Recognition of a bacterial acyltransferase by a helical minibinder

The target was a bacterial acyltransferase, or possibly one domain of it, and its partner was a designed minibinder of 75 residues.

Target sequence: MEETFIRGIFNRVLHLMARNCPGASTLRPFLHKLRGVKIYGNVFIGDDVYLENAHPDCIEIHDGAQIALRTNIIAHFRGTGKVIIGKNVWIGMSCNIASIPGQILNIGEGAVVGMGSTVTRDVPPFTFVMGSPAKPKYRVTIPMTLETSFEDWKNGLIPIKEE

Starting binder sequence: SEDREWLKEKLEMTLDAYKEVGDDDEAQRGYILLAIAIIALIHGLEAGKEAYEIVKNPNITKEEVVRRFRKYLNQ

The site lay near the target's amino terminus, where helices displayed the hydrophobic side chains of Phe10, Leu27, Phe30 and Leu34. Thr4 and Arg7 formed one polar edge, and a loop bearing Pro22 and Thr26 formed another. The starting binder laid its first and second helices across this surface. Every structure and every verdict on binding here came from computation, and none from experiment. Each design was made from the running best and compared with it.

The first design combined Leu7→Phe in the binder's first helix with Asp24→Tyr in the following loop, and it ranked better. Leu7 had touched the target's Phe10, and the larger ring kept that contact while also reaching Ile6. Asp24 had only grazed the target's Thr26, and tyrosine found no lasting partner. Elsewhere, binder Val21 settled against Thr26, binder Tyr31 gained a hydrogen bond to the backbone of target Leu27, and binder Leu34 parted from target Leu34. Wider hydrophobic coverage by the ring was a plausible cause of the gain, although neither change was tested alone. Both were carried forward.

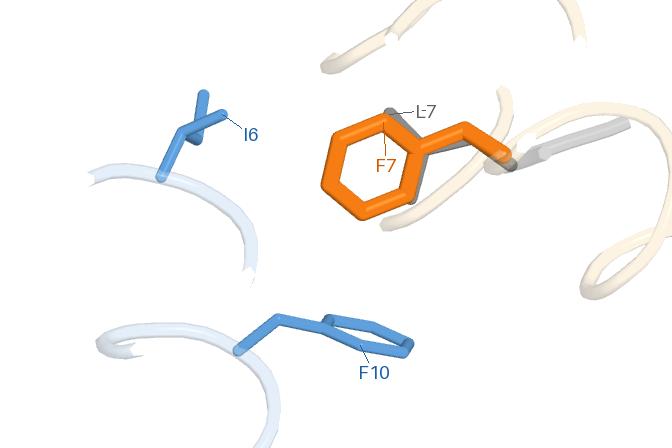
Binder Leu7→Phe beside target Ile6 and Phe10, with the old side chain in gray, the new one in orange and target residues in blue. The close-ups each come from a single predicted structure, whose polar contacts are dashed; a bond that most other predictions lack is treated as absent in the text.

Thr14→Ser, in the first helix, gave a poorer predicted binder. Serine still met the target's Phe30, but it lacked threonine's methyl group and probably fitted the ring less snugly. Binder Met13 and Leu34 picked up contacts with target Lys33 and Leu31, respectively, while the binder's hold on Pro22, Thr26 and the Leu27 backbone loosened. Threonine was retained.

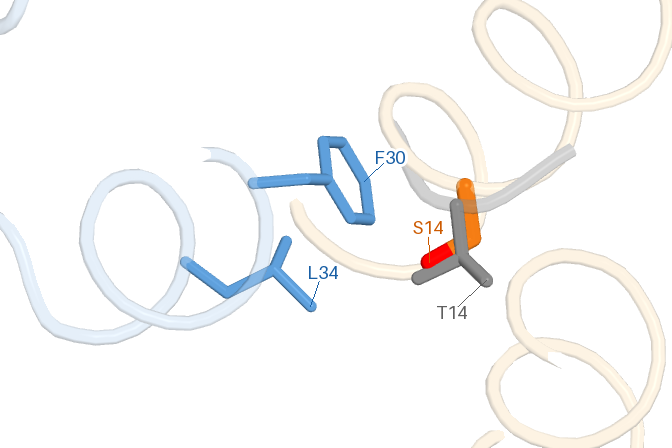
Binder Thr14→Ser near target Phe30 and Leu34.

Thr14→Ala, at the same position, was strongly disfavored by the calculation. Alanine also touched target Phe30, yet binder Val21 left Thr26, and binder Tyr31 lost its hydrogen bonds to the target backbone. The decline from threonine through serine to alanine suggested that the full branched side chain helped to seat the helix, with effects well beyond its own contact.

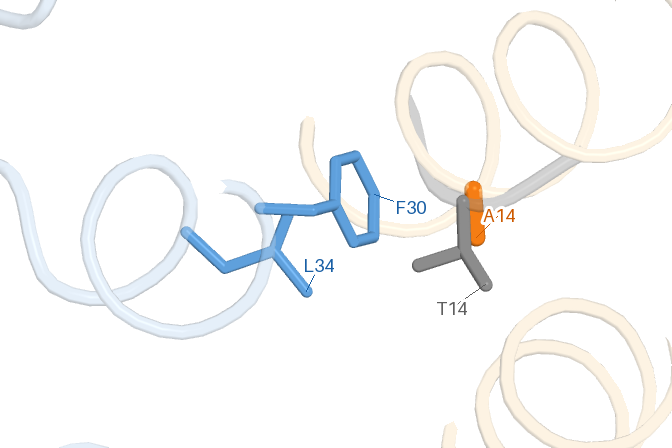
Binder Thr14→Ala with target Phe30 and Leu34.

With Ala27→Val, in the second helix, predicted binding was improved. Alanine had scarcely reached the target's Thr26 and Leu27, whereas valine rested against Pro22 and Gly23. Binder Asp23 also came to lie against Thr26 and formed a hydrogen bond with it. Glycine leaves a loop's backbone exposed and proline offers a nonpolar ring, so a compact hydrophobic group probably filled space that alanine had left open. This design became the running best.

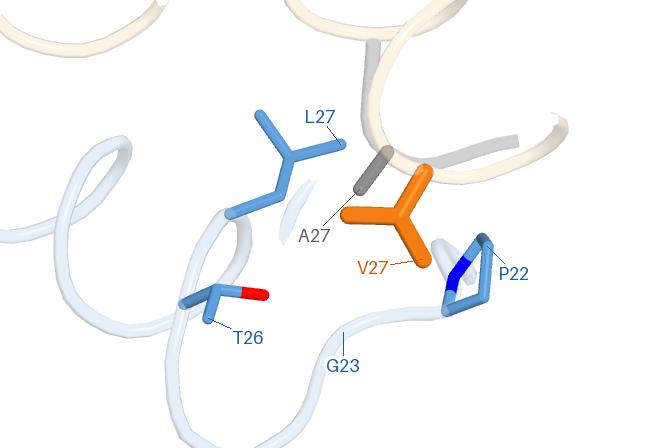
Binder Ala27→Val beside target Pro22, Gly23, Thr26 and Leu27.

Glu2→Pro, at the start of the first helix, left predicted binding essentially unchanged. In the running best, the glutamate only brushed the target's Arg7. The proline variant made a backbone hydrogen bond to that arginine, an interaction that needs no particular side chain. Proline is often tolerated in the first turn of a helix, but it offered no clear advantage and was not kept.

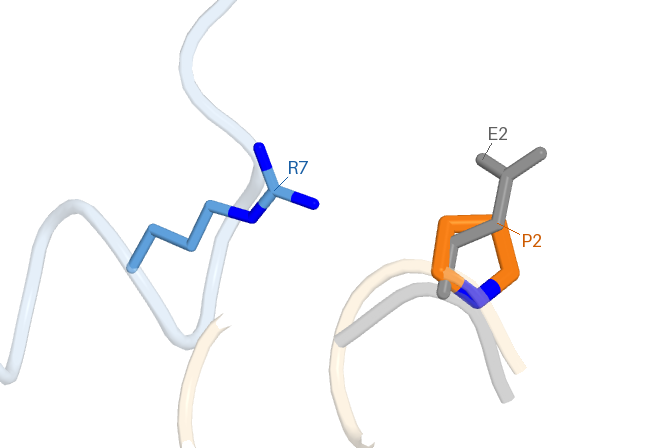
Binder Glu2→Pro next to target Arg7.

The next design paired Lys10→Glu in the first helix with Tyr31→Asp in the second, and it ranked far worse. Lys10 had lain against the target's Phe10 and Leu34, as the long hydrocarbon stem of lysine allows. Tyr31 had covered target Leu27 and Phe30 and hydrogen-bonded to the backbone of Thr26 and Leu27. The variant could not be placed reliably on the target, so its contacts were unknown. Carboxylates are costly to bury against nonpolar surfaces, and either change could have been responsible.

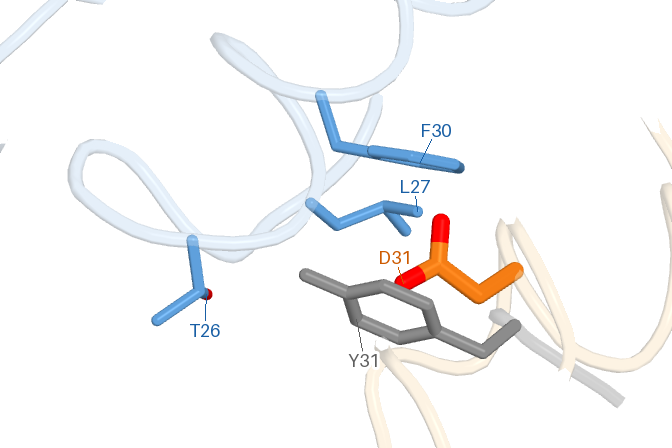
Binder Tyr31→Asp, with the variant laid onto the earlier design's pose, near target Thr26, Leu27 and Phe30.

Phe7→Trp was predicted to destabilize the complex considerably. Tryptophan touched the same target residues as phenylalanine, Ile6 and Phe10, and the disturbance appeared one helical turn away. There binder Asp3 lost its hydrogen bond to Thr4 and its contact with Thr4 and Ile6, moving up against the like-charged Glu3 of the target. The bulkier indole seemed to displace this end of the helix, and phenylalanine stayed.

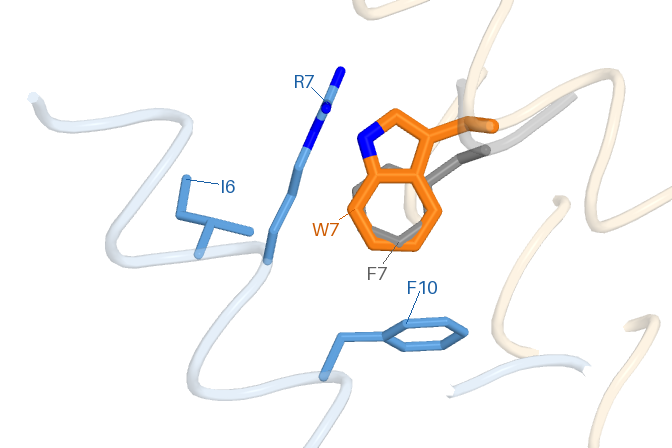
Binder Phe7→Trp among target Ile6, Arg7 and Phe10.

After Tyr31→Phe, the design ranked about level with the running best. Removing the hydroxyl removed the hydrogen bonds to the backbone of target Thr26 and Leu27, but the ring still covered Leu27 and Phe30. The ring therefore appeared to be the useful part, perhaps because those bonds only repaid the cost of taking the hydroxyl out of water. Their loss in the Thr14 variants may thus have been a symptom of poor seating more than its cause. Tyrosine was retained.

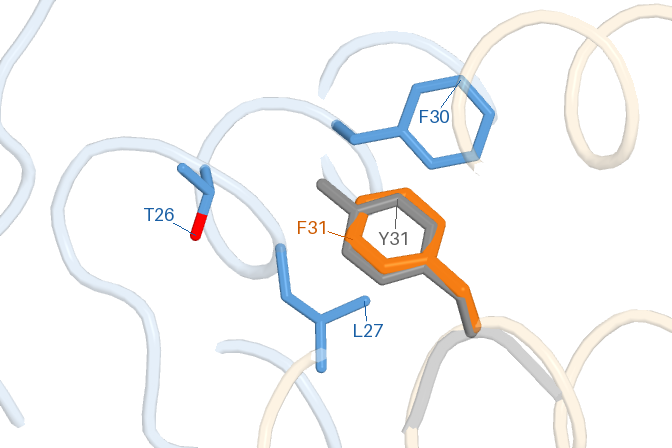
Binder Tyr31→Phe beside target Thr26, Leu27 and Phe30.

Asp3→Ser and Val27→Leu together made a much poorer predicted binder. Asp3, in the first helix, had formed a salt bridge with target Arg7 and a hydrogen bond with Thr4, while touching Thr4 and Ile6. Serine gave these up for contact with target Glu3 and a hydrogen bond to its backbone. Leucine at position 27 kept Pro22 but lost Gly23, and binder Val21 and Asp23 both withdrew from Thr26. Both edges of the interface were disturbed, so the penalty could not be assigned to one change.

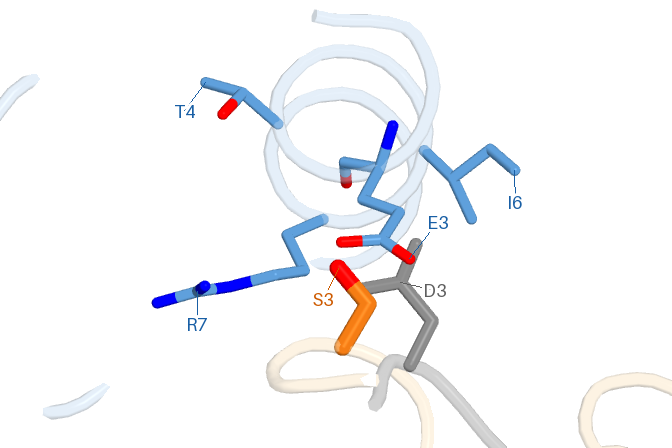
Binder Asp3→Ser near target Glu3, Thr4, Ile6 and Arg7.

When Lys10→Asn was combined with Thr14→Ser, predicted binding was sharply reduced. No trustworthy arrangement of the complex emerged. Both changes trimmed nonpolar surface from the first helix, where Lys10 had met target Phe10 and Leu34 and Thr14 had met Phe30. Serine alone had been less damaging in an earlier design, which hinted that losing the lysine stem added to the harm.

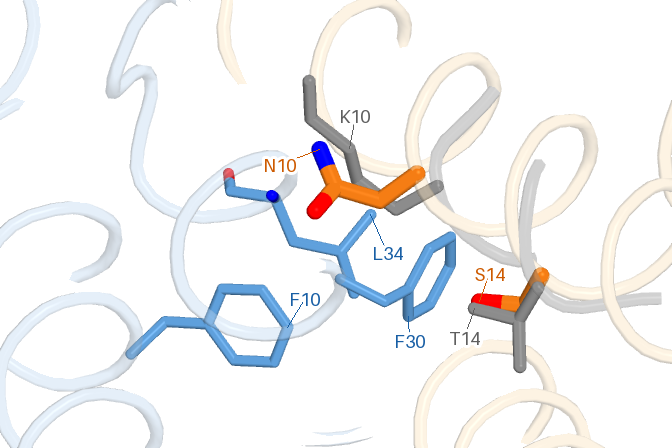
Binder Lys10→Asn and Thr14→Ser facing target Phe10, Phe30 and Leu34.

A design carrying Asp3→Asn and Asp23→Tyr ranked far worse. Asparagine could hydrogen-bond to target Arg7, but being neutral it made no salt bridge, and the contacts with Thr4 and Ile6 disappeared. In the binder's loop, Tyr23 found no stable partner where aspartate had bonded to target Thr26, and binder Val27 slipped off Gly23. Each aspartate had held a polar edge of the site, and their separate contributions remained unresolved.

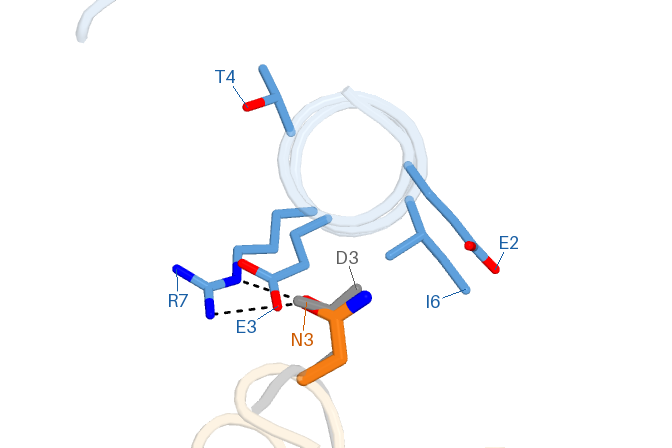
Binder Asp3→Asn with target Glu3, Thr4, Ile6 and Arg7.

Tyr31→Ala together with Leu34→Glu, both in the second helix, was heavily disfavored by the calculation. The original residues had both rested on the target's Phe30, and the tyrosine had also engaged Thr26 and Leu27. The model gave no dependable position for the variant. Removing a ring while placing a charge beside the hydrophobic patch offered a likely explanation, though the effects were not separated.

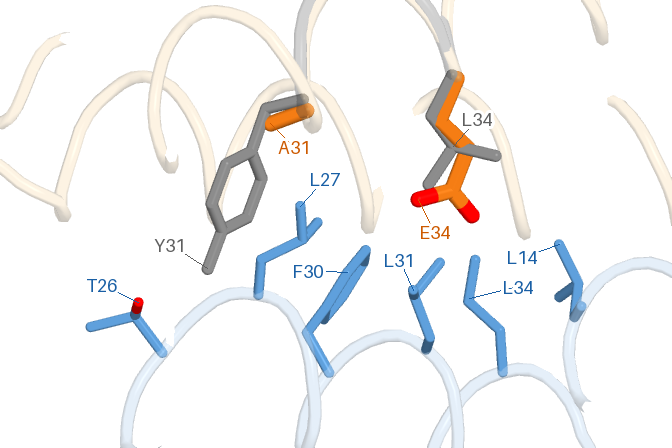
Binder Leu34→Glu and Tyr31→Ala, with the variant laid onto the earlier design's pose, near target Leu27, Phe30, Leu31 and Leu34.

Leu34→Val was predicted to stabilize the complex. Leucine had leaned on target Phe30, whereas valine touched Met17, and binder Met13 also lost contact with Phe30. This exchange of contacts did not by itself explain the gain. Possibly the shorter side chain, still hydrophobic, let the second helix sit more comfortably. The design became the running best.

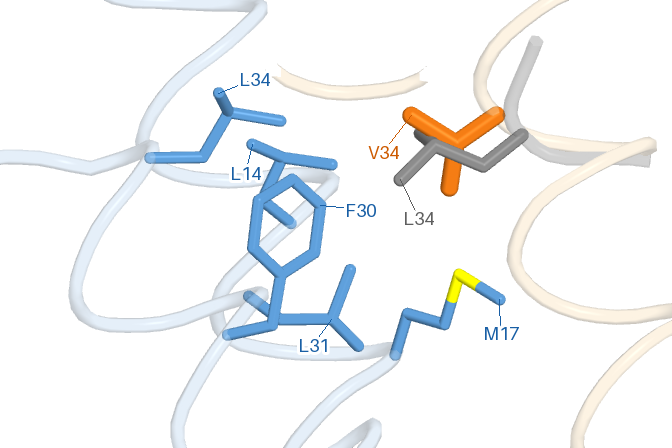
Binder Leu34→Val among target Leu14, Met17, Phe30, Leu31 and Leu34.

The combination of Met13→Leu in the first helix and Gly30→Ile in the second greatly reduced predicted binding. Leucine preserved methionine's contact with target Leu34. Glycine had been only marginally in touch with target Met17 and Leu27, and isoleucine pressed on Leu27. Binder Asp3 and Phe7 gained contact with Arg7, but binder Glu26, Val27 and Val34 parted from Pro22, Gly23 and Met17, respectively. These losses along the second helix suggested that isoleucine acted as a wedge, although the leucine could not be excluded as a cause.

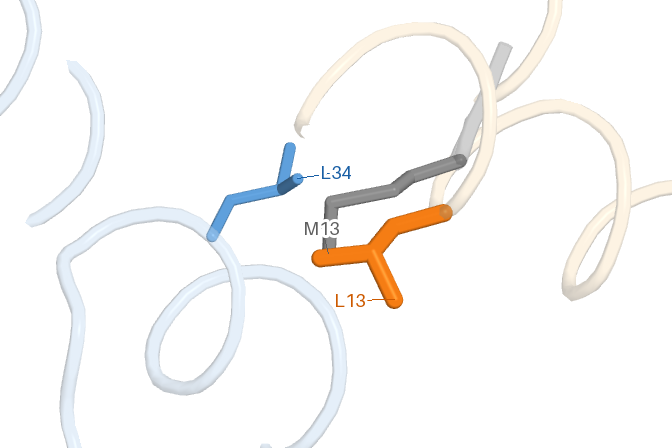
Binder Met13→Leu beside target Leu34.

Ala17→Phe, in the first helix, produced a far poorer predicted binder. The ring kept alanine's contact with target Phe30 and extended to Lys33, but binder Lys10 lost Phe10 and binder Val27 lost Gly23. Alanine had already reached the target, so the extra bulk probably propped the surfaces apart.

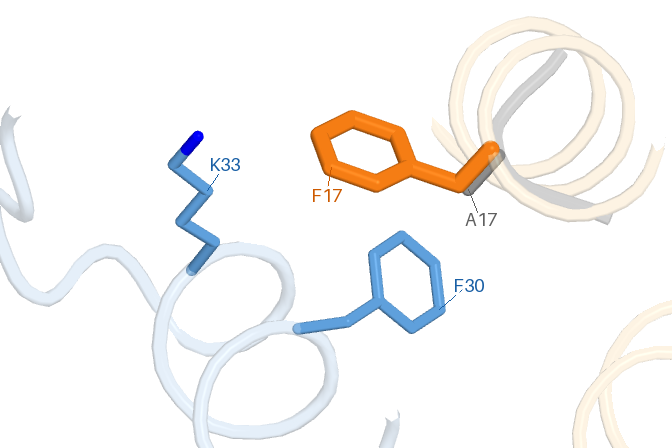
Binder Ala17→Phe next to target Phe30 and Lys33.

Ile38→Leu, in the second helix, made no appreciable difference to predicted binding. Both isomers lay against the target's Phe10. Binder Met13 regained Phe30 while binder Lys10 lost Phe10, and these shifts may have offset each other. The position appeared to accept either branching pattern, and isoleucine was kept.

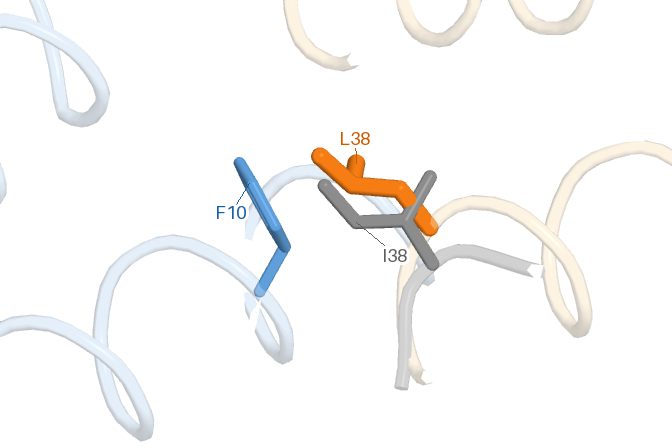
Binder Ile38→Leu against target Phe10.

The best design overall was the one obtained with Leu34→Val, which also carried Leu7→Phe, Asp24→Tyr and Ala27→Val. It ranked far better than the starting binder, and its interface was predicted with confidence.

Final binder sequence: SEDREWFKEKLEMTLDAYKEVGDYDEVQRGYILVAIAIIALIHGLEAGKEAYEIVKNPNITKEEVVRRFRKYLNQ

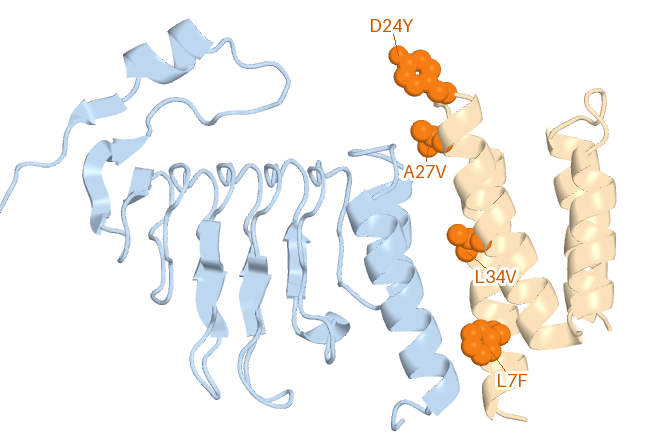
The whole final complex, with the target in pale blue, the binder in pale orange and the side chains that differ from the start as orange spheres.

Taken together, the predictions favored a closely fitted hydrophobic face over the target's Phe10 and Phe30. Around Phe10, the binder used phenylalanine at position 7 and isoleucine or leucine at 38, supported by Trp6, Leu41 and the stem of Lys10. Around Phe30, the calculation favored threonine at binder position 14, the small alanine at 17 and an aromatic ring at 31, whose hydroxyl was optional. Valine suited binder position 27, against target Pro22 and Gly23, and position 34, against target Met17. At the edges, the favored designs kept binder Asp3 for Thr4 and Arg7 and binder Asp23 for Thr26, although these aspartates were replaced only alongside other changes.

The clearest things to avoid were excess bulk at binder positions 7 and 17 and a smaller side chain at 14. Paired changes also cautioned, less conclusively, against larger residues at 27 and 30 and against acidic or short polar residues at 10, 31 and 34. In these predictions the target favored side chains sized to the available space, and a new contact was of little value when it came at the expense of the surrounding fit.